The target is a bacterial gamma-glutamylcyclotransferase AIG2-like domain-containing protein.

Target sequence: MSEQWYFAYGSNLDAQQMGHRTVDFKEARRARLQGYRLTFNKRGNDGTGKANIVRDPSGVVWGVAYLCSSDRLERMDRYEGIPGGHYRRQQVQVRSDEGEVIEAMTYVAGDSFIDDSLIPSEGYLQGILKGAREHGLPPDYIHQIEAMGLGG

Starting minibinder sequence: LASVQELMFRIDQLKSEYAKRAEDAMFDWNYALSKSPEAQRSARSNLIRAADNLVRVGSDAADTLRDDILNYLRYAPVESLFRA

The two are predicted to dock like this:
């Protein structure tokens, strides 16, 4: 069964959500994506902002690279609304704590779902923060995420 | 009222052809929420039918799940399944 790396930066940082979606993984490595910044400009069905990444030459997005089988990531595609255009897959290069470059896929918002006026709901944001703390993402990065919930 | 995320997990745990149909119908409903009223009405009808068929699994878990899906549709706070 083929395997590939998936870089999570949003609600899939939360181990409970990964378990509920039954997206098993063999490895999880803390990683960073340079040249992007985290935003909440993906329009959810509830009208609130969901996580997205956009190019920013000075930015860094922290997350986790999960090593998953391809069939598990096909399942994740359904949960990320690929058939409906909510998110699309994008290939990225992320760096582990040790500096190793990992070629990974990630999800980025579909163009028709981008809305820069939105903010995340408190519950959604707390799920991201829970996952970020579980994986030990940098404290300054976690503080940035907290501040984004106050006005994005 | 059960969240859409909790319902999807419970559907997956049934490991049944009927549950697979309900899963497909739940995803289709969530895709339809950004589509026309006609698409939403069609997806809603299909989900009601798929939920009713869960009783054919013959377990208390499936019967309760059917009821909870129908309550979700009846009182549905719009929730986002697609939330990276």
């Amino acid at each position: 069964m083929s395997e590939q790396w998936y870089f999570a930066y949003g609600s899939n940082l939360d181990a409970q959500q990964m378990g509920h979606r039954t997206v098993d993984f063999k490895e999880a490595r803390r990683a960073r994506l340079q040249g992007y910044r985290l935003t909440f400009n993906k329009r959810g069905n509830d009208g609130t902002g969901k996580a997205n990444i956009v190019r920013d030459p000075s930015g860094v997005v922290w997350g986790v690279a999960y090593l998953c089988s391809s069939d598990r990531l096909e399942r994740m595609d359904r949960y990320e609304g690929i058939p409906g255009g909510h998110y699309r897959r994008q290939q990225v290069q992320v760096r582990s704590d040790e500096g190793e470059v990992i070629e990974a896929m990630t999800y980025v918002a579909g163009d028709s779902f981008i809305d820069d006026s939105l903010i995340p709901s408190e519950g959604y944001l707390q799920g991201i923060l829970k996952g970020a703390r579980e994986h030990g993402l940098p404290p300054d990065y976690i503080h940035q995420i907290e501040a984004m919930g106050l006005g994005g | 009222l059960a969240s859409v995320q909790e319902l999807m997990f419970r559907i997956d745990q049934l490991k049944s052809e009927y549950a697979k149909r309900a899963e497909d119908a739940m995803f289709d409903w969530n895709y339809a929420l950004s589509k026309s009223p006609e698409a939403q009405r069609s997806a809603r009808s299909n989900l009601i039918r798929a939920a009713d068929n869960l009783v054919r699994v013959g377990s208390d878990a499936a019967d309760t799940l059917r009821d909870d899906i129908l309550n979700y549709l009846r009182y549905a706070p719009v929730e986002s399944l697609f939330r990276a």

All structures and changes in binding described here are computational predictions, not laboratory measurements.

## Variant 1: Glu23Arg + Phe27Leu

In the binder's second helix, Glu23 forms salt bridges with target Arg75 and Arg78, while Phe27 rests against target Arg78 and Tyr79. The variant ranks far lower than its parent, the starting design, and has no reliable binding pose. Placing a positive charge beside two arginines probably causes repulsion, although losing the aromatic ring may also matter.

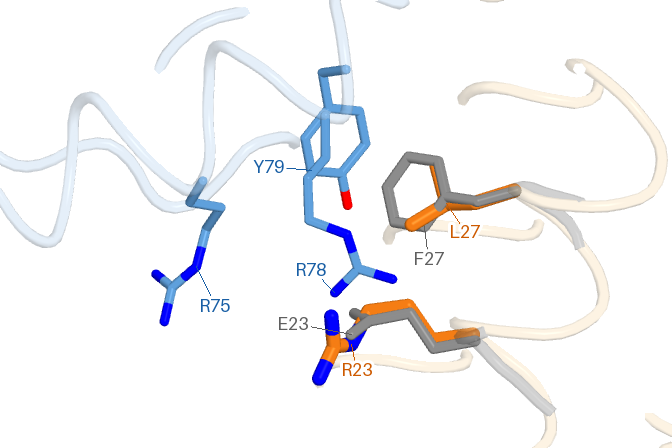
Glu23Arg + Phe27Leu near target Arg75, Arg78 and Tyr79, with old side chains gray, new ones orange and target residues blue. Each close-up shows one of several predicted models, with close polar atoms joined by dashes; only those that persist from model to model count as bonds in the text.

## Variant 2: Phe9Lys + Val57Glu

Phe9, in the binder's first helix, lies against target His20; Val57, in the third, makes no lasting target contact. The predicted effect is negative. Lys9 still reaches His20, and Glu57 stays off the interface. A flexible lysine may complement the histidine less well than a ring does, but an indirect effect of Glu57 cannot be excluded.

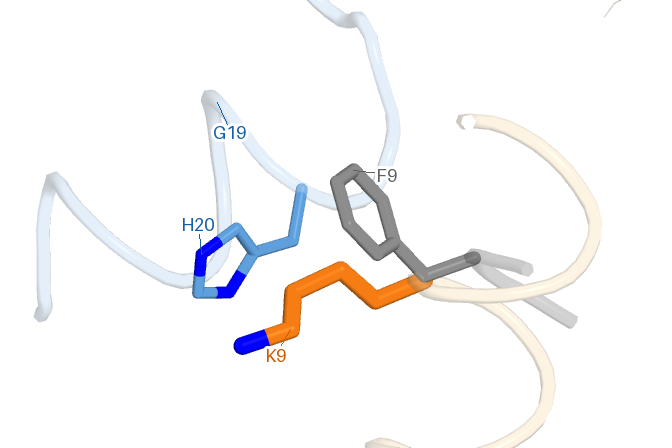
Phe9Lys beside target Gly19 and His20.

## Variant 3: Asn30Leu + Phe82Glu

The backbone of binder Asn30 hydrogen-bonds to target Asn45. Phe82, in the binder's terminal loop, contacts target Tyr79, Glu80, Gly81 and His86, and its backbone bonds to Lys42. This variant ranks lower.

Leu30 only grazes Asn45, while Glu82 gains a salt bridge to Lys42 and hydrogen bonds to Asn45. These polar contacts may not repay the cost of removing a ring and stripping water from a carboxylate.

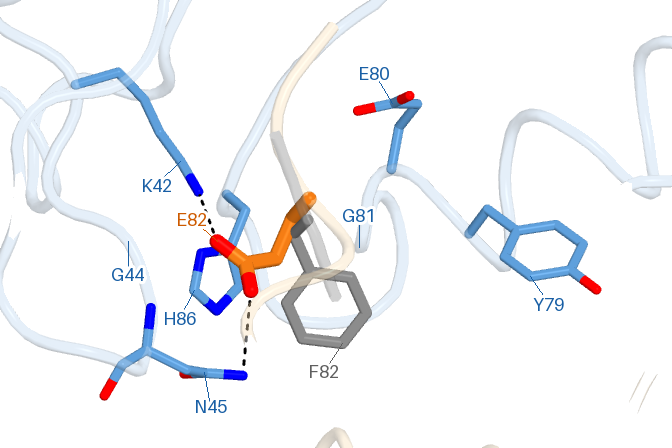
Phe82Glu among target Lys42, Asn45, Tyr79 and His86.

## Variant 4: Asp24Leu + Ser34Asn

On the binder's second helix, Asp24 pairs with target Arg78 and Ser34 touches target Phe113. Changing both has a negative predicted effect. Asn34 keeps the Phe113 contact and adds a hydrogen bond to target Asn45, but Leu24 hardly reaches Arg78, which also loses its salt bridge with binder Glu23. Weaker charge pairing is the likely cost.

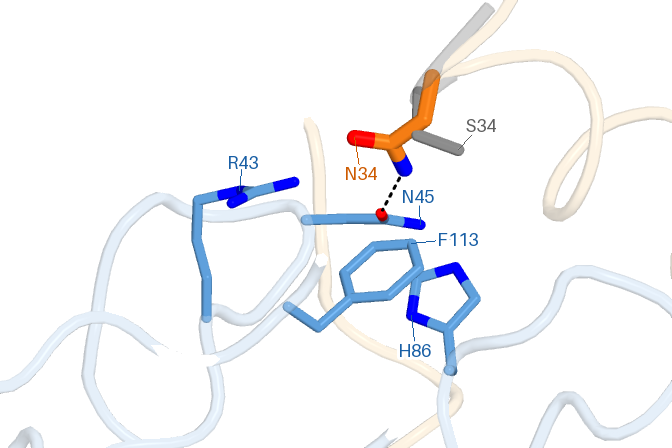
Ser34Asn near target Asn45 and Phe113.

## Variant 5: Phe27Tyr + Leu81Gly

Binder Phe27 lies against target Arg78 and Tyr79. Leu81, in the binder's loop, also touches Tyr79 and bonds through its backbone to target Arg21. The variant ranks much lower, and its placement is uncertain. Glycine removes a hydrophobic side chain and may loosen the loop, though its effect cannot be separated from that of the added hydroxyl.

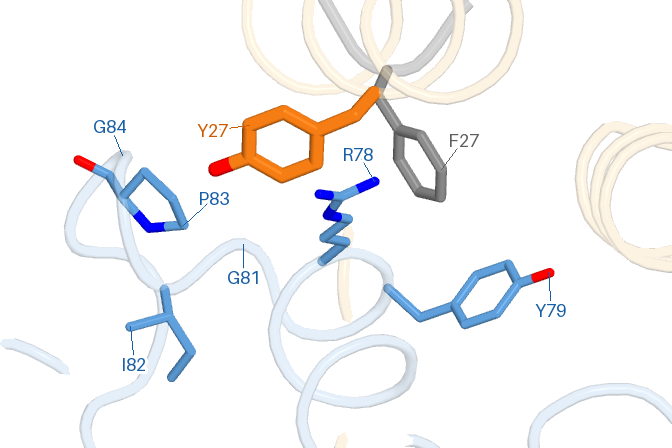
Phe27Tyr beside target Arg78, Tyr79 and Pro83.

## Variant 6: Asp24Glu + Ser80Tyr

Binder Asp24 forms a salt bridge with target Arg78, while loop residue Ser80 sits against target Gly44 and Asn45, hydrogen-bonding to the latter's backbone. The predicted effect is strongly negative, and no dependable pose emerges. Since glutamate preserves the charge, crowding by the bulky tyrosine is a plausible cause.

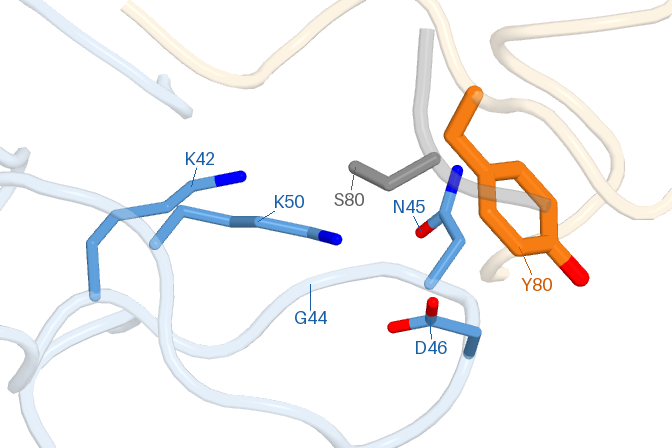
Ser80Tyr near target Gly44, Asn45 and Lys50.

## Variant 7: Phe27Ala + Ala84Leu

Binder Phe27 contacts target Arg78 and Tyr79. The binder's last residue, Ala84, touches target Tyr87 and makes backbone hydrogen bonds to target Ser11 and Glu80. This pair ranks far lower, leaving no trustworthy contacts to inspect. Alanine may leave a gap at position 27, and leucine may overfill the space around the terminus.

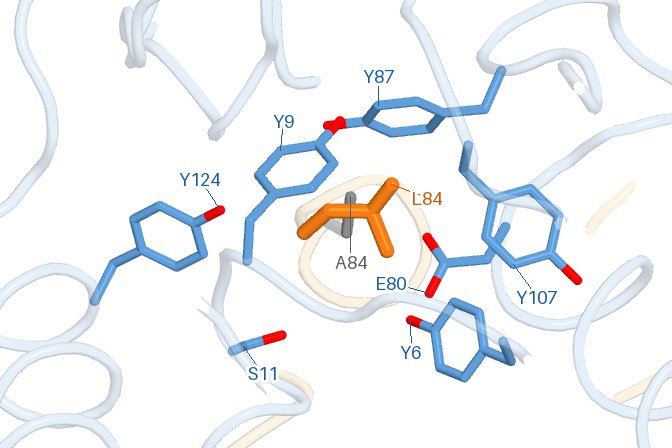
Ala84Leu among target Ser11, Glu80 and Tyr87.

## Variant 8: Phe9Val + Leu81Val

In the parent, Phe9 meets target His20, and Leu81 contacts target Tyr79 and Arg21. The two valines have a large negative predicted effect, and the binder cannot be placed with confidence. Valine is hydrophobic but short and branched near the backbone, so it may fail to reach the same surfaces.

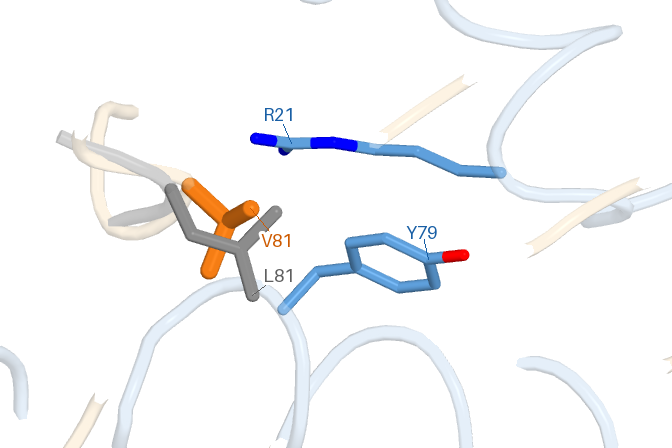
Leu81Val beside target Arg21 and Tyr79.

## Variant 9: Phe9Tyr + Val78Asn

Binder Phe9 touches target His20, and Val78, in the binder's loop, touches target Asn45. The variant ranks higher and becomes the parent, carrying both mutations forward.

Tyr9 keeps the His20 contact and extends to target Thr22, while Asn78 settles against target Asp46. Retaining the ring while offering polar groups to polar neighbors may help, even though binder Arg83 loses a backbone hydrogen bond to target Tyr124. Neither mutation can be credited alone.

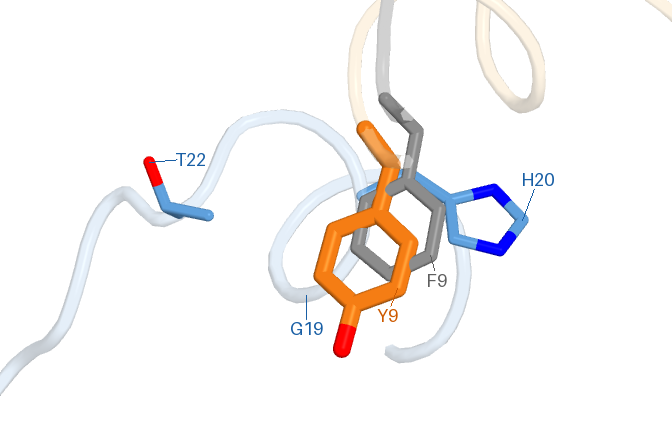
Phe9Tyr near target Gly19, His20 and Thr22.

## Variant 10: Asn78Tyr + Phe82Ala

Binder Asn78 lies against target Asp46, and Phe82 nestles among target Tyr79, Glu80, Gly81 and His86. The result ranks far lower than the new parent and lacks a reliable pose. Alanine probably gives up the ring's packing, and tyrosine may be too large at position 78.

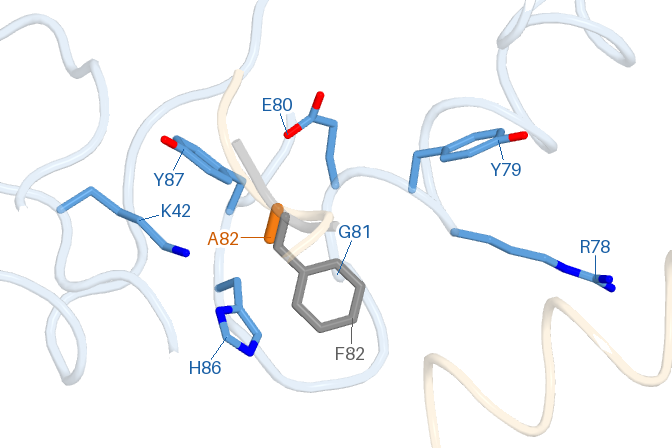
Phe82Ala among target Tyr79, Glu80, Gly81 and His86.

## Variant 11: Gln5Tyr + Asn30His

Gln5, in the binder's first helix, hydrogen-bonds to target Arg21, and the backbone of Asn30 bonds to target Asn45. Here the predicted effect is strongly negative. Both bonds nevertheless survive, and Tyr5 adds packing against target Arg21 and Tyr79. The binder's terminus loses a backbone bond to target Tyr87 but regains one to Tyr124. These contacts do not explain so large a drop.

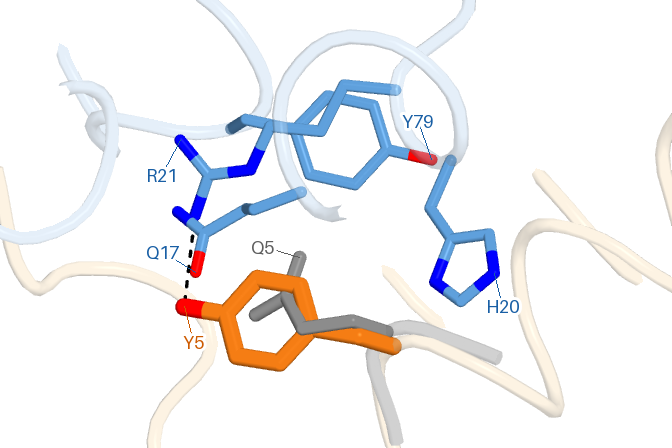
Gln5Tyr near target Gln17, Arg21 and Tyr79.

## Variant 12: Asp12Trp + Asn30Ser

Asp12, in the binder's first helix, pairs with target Arg75, while Asn30 makes its backbone bond to target Asn45. The ranking is essentially unchanged, and the parent is kept. Trp12 trades the salt bridge for contact with target Thr22, and Ser30 preserves the backbone bond. The bridge appears replaceable here, perhaps because new contacts compensate.

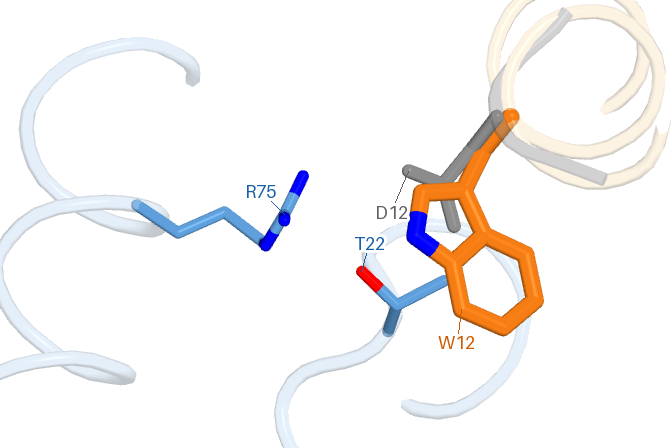
Asp12Trp beside target Thr22 and Arg75.

## Variant 13: Tyr31Ile + Ser80Asp

Tyr31, in the binder's second helix, rests on target Gly81 and Pro83. In this parent, Ser80 only brushes target Asn45 and Lys50. The predicted effect is positive, so this variant becomes the parent.

Ile31 contacts target Gly84, and Asp80 hydrogen-bonds to both the backbone and side chain of Asn45. Binder Arg83 gains backbone bonds to target Glu80 and Tyr124, although binder Tyr9 no longer reaches target Thr22. A compact hydrogen-bond acceptor at position 80 may seat the loop better, but Ile31 could also contribute.

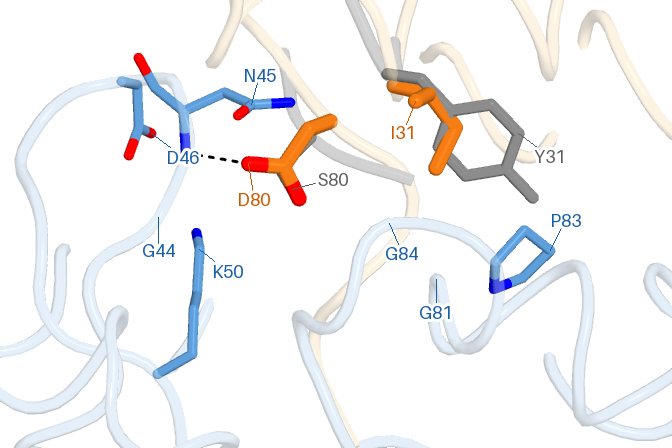
Tyr31Ile + Ser80Asp near target Asn45, Lys50, Pro83 and Gly84.

## Variant 14: Gln5Trp + Arg83His

Binder Gln5 contacts target Gln17 and Arg21. Binder Arg83 hydrogen-bonds to Gln17, lies along target Lys50 and Tyr124, and makes backbone bonds to target Ser11, Glu80 and Tyr124, despite the nearby positive charge of Arg21. The variant ranks lower.

Trp5 shifts to target His20. His83 bonds to Ser11 and Arg21 but loses the bonds to Gln17, Glu80 and Tyr124. Arginine's network may be worth more than relief from charge repulsion, and losing the Gln5 contacts may add to the cost.

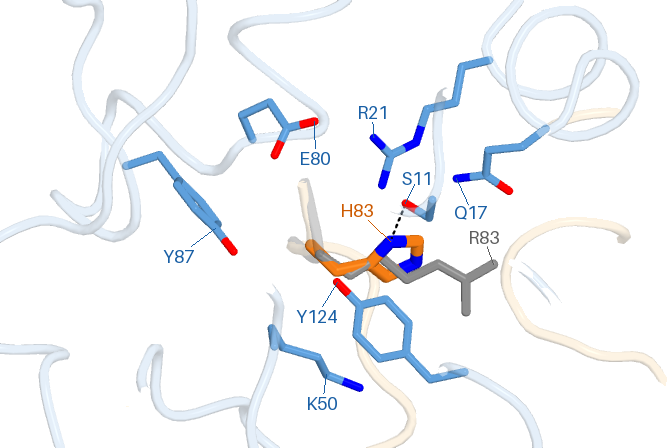
Arg83His among target Ser11, Gln17, Arg21, Lys50 and Tyr124.

## Variant 15: Met8Ser + Asn78Phe

Met8, in the binder's first helix, leans on target Tyr79, and Asn78 meets target Asp46 through packing and a backbone hydrogen bond. A large negative predicted effect follows, with no dependable pose. Serine probably sacrifices hydrophobic contact, and phenylalanine, like tyrosine earlier, may fit poorly at position 78.

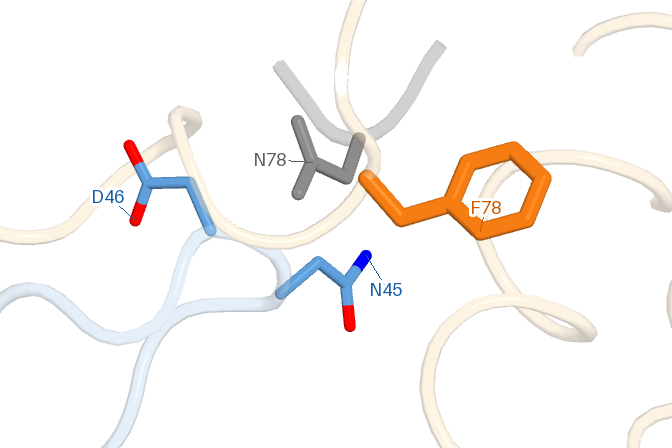
Asn78Phe, overlaid on the parent's pose, beside target Asn45 and Asp46.

## Variant 16: Asp12Ser + Phe27Tyr

Binder Asp12 pairs with target Arg75, and Phe27 sits against target Arg78 and Tyr79. This combination ranks lower than the parent. Ser12 scarcely reaches Arg75. Tyr27 keeps the ring's contacts, but binder Glu23 loses its bridge to Arg78, and the loop loses backbone bonds to target Lys42 and Glu80. Since variant 12 tolerates losing Asp12, the added hydroxyl may be disturbing the fit, though neither mutation is tested alone.

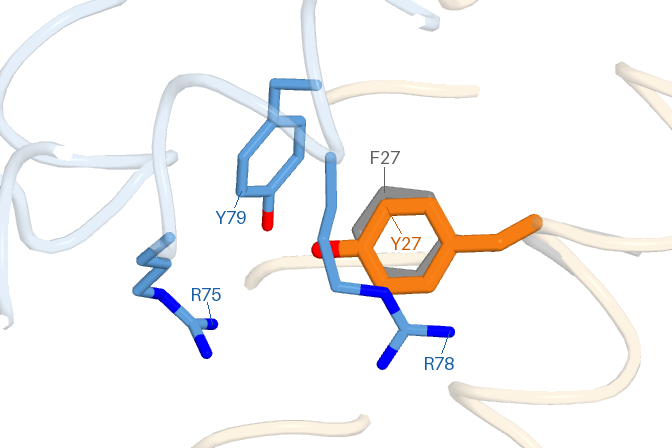
Phe27Tyr beside target Arg75, Arg78 and Tyr79.

## The resulting design

The best design is variant 13, which carries Phe9Tyr + Tyr31Ile + Val78Asn + Ser80Asp and ranks far higher than the start, with a confidently predicted interface.

Final sequence: LASVQELMYRIDQLKSEYAKRAEDAMFDWNIALSKSPEAQRSARSNLIRAADNLVRVGSDAADTLRDDILNYLRYAPNEDLFRA

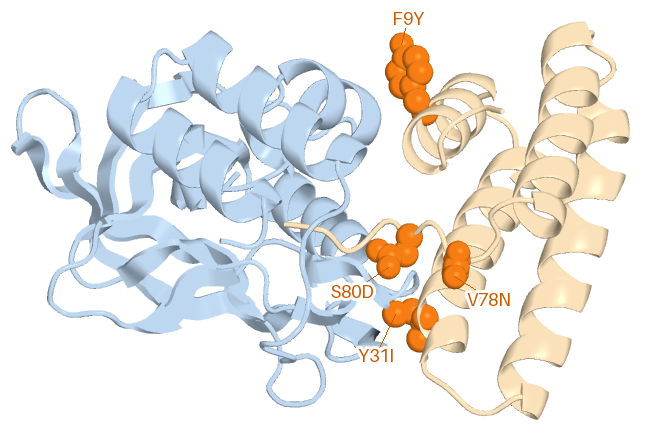
The final complex, with the target pale blue, the binder pale orange and side chains that differ from the start as orange spheres.

## What the target favors

Because mutations come in pairs, preferences at single positions remain inferences. The predictions favor a closely fitted terminal loop on the binder: compact, polar Asn78 and Asp80 against target Asp46 and Asn45, hydrophobic Leu81 and aromatic Phe82 around target Tyr79, a hydrogen-bonding Arg83 and a small Ala84.

On the binder's helices, they favor acidic Glu23 and Asp24 facing the target's Arg75 and Arg78 patch, Met8 and Phe27 against target Tyr79, an aromatic ring at position 9 beside target His20, Gln5 near target Arg21, and Ile31 against target Gly84. Positions 12 and 30 tolerate some change.

The predictions disfavor positive charge facing the arginine patch, smaller side chains at the hydrophobic contacts, tyrosine at binder position 27, and added bulk at positions 5, 78, 80 or 84. Extra contacts alone do not ensure stronger predicted binding.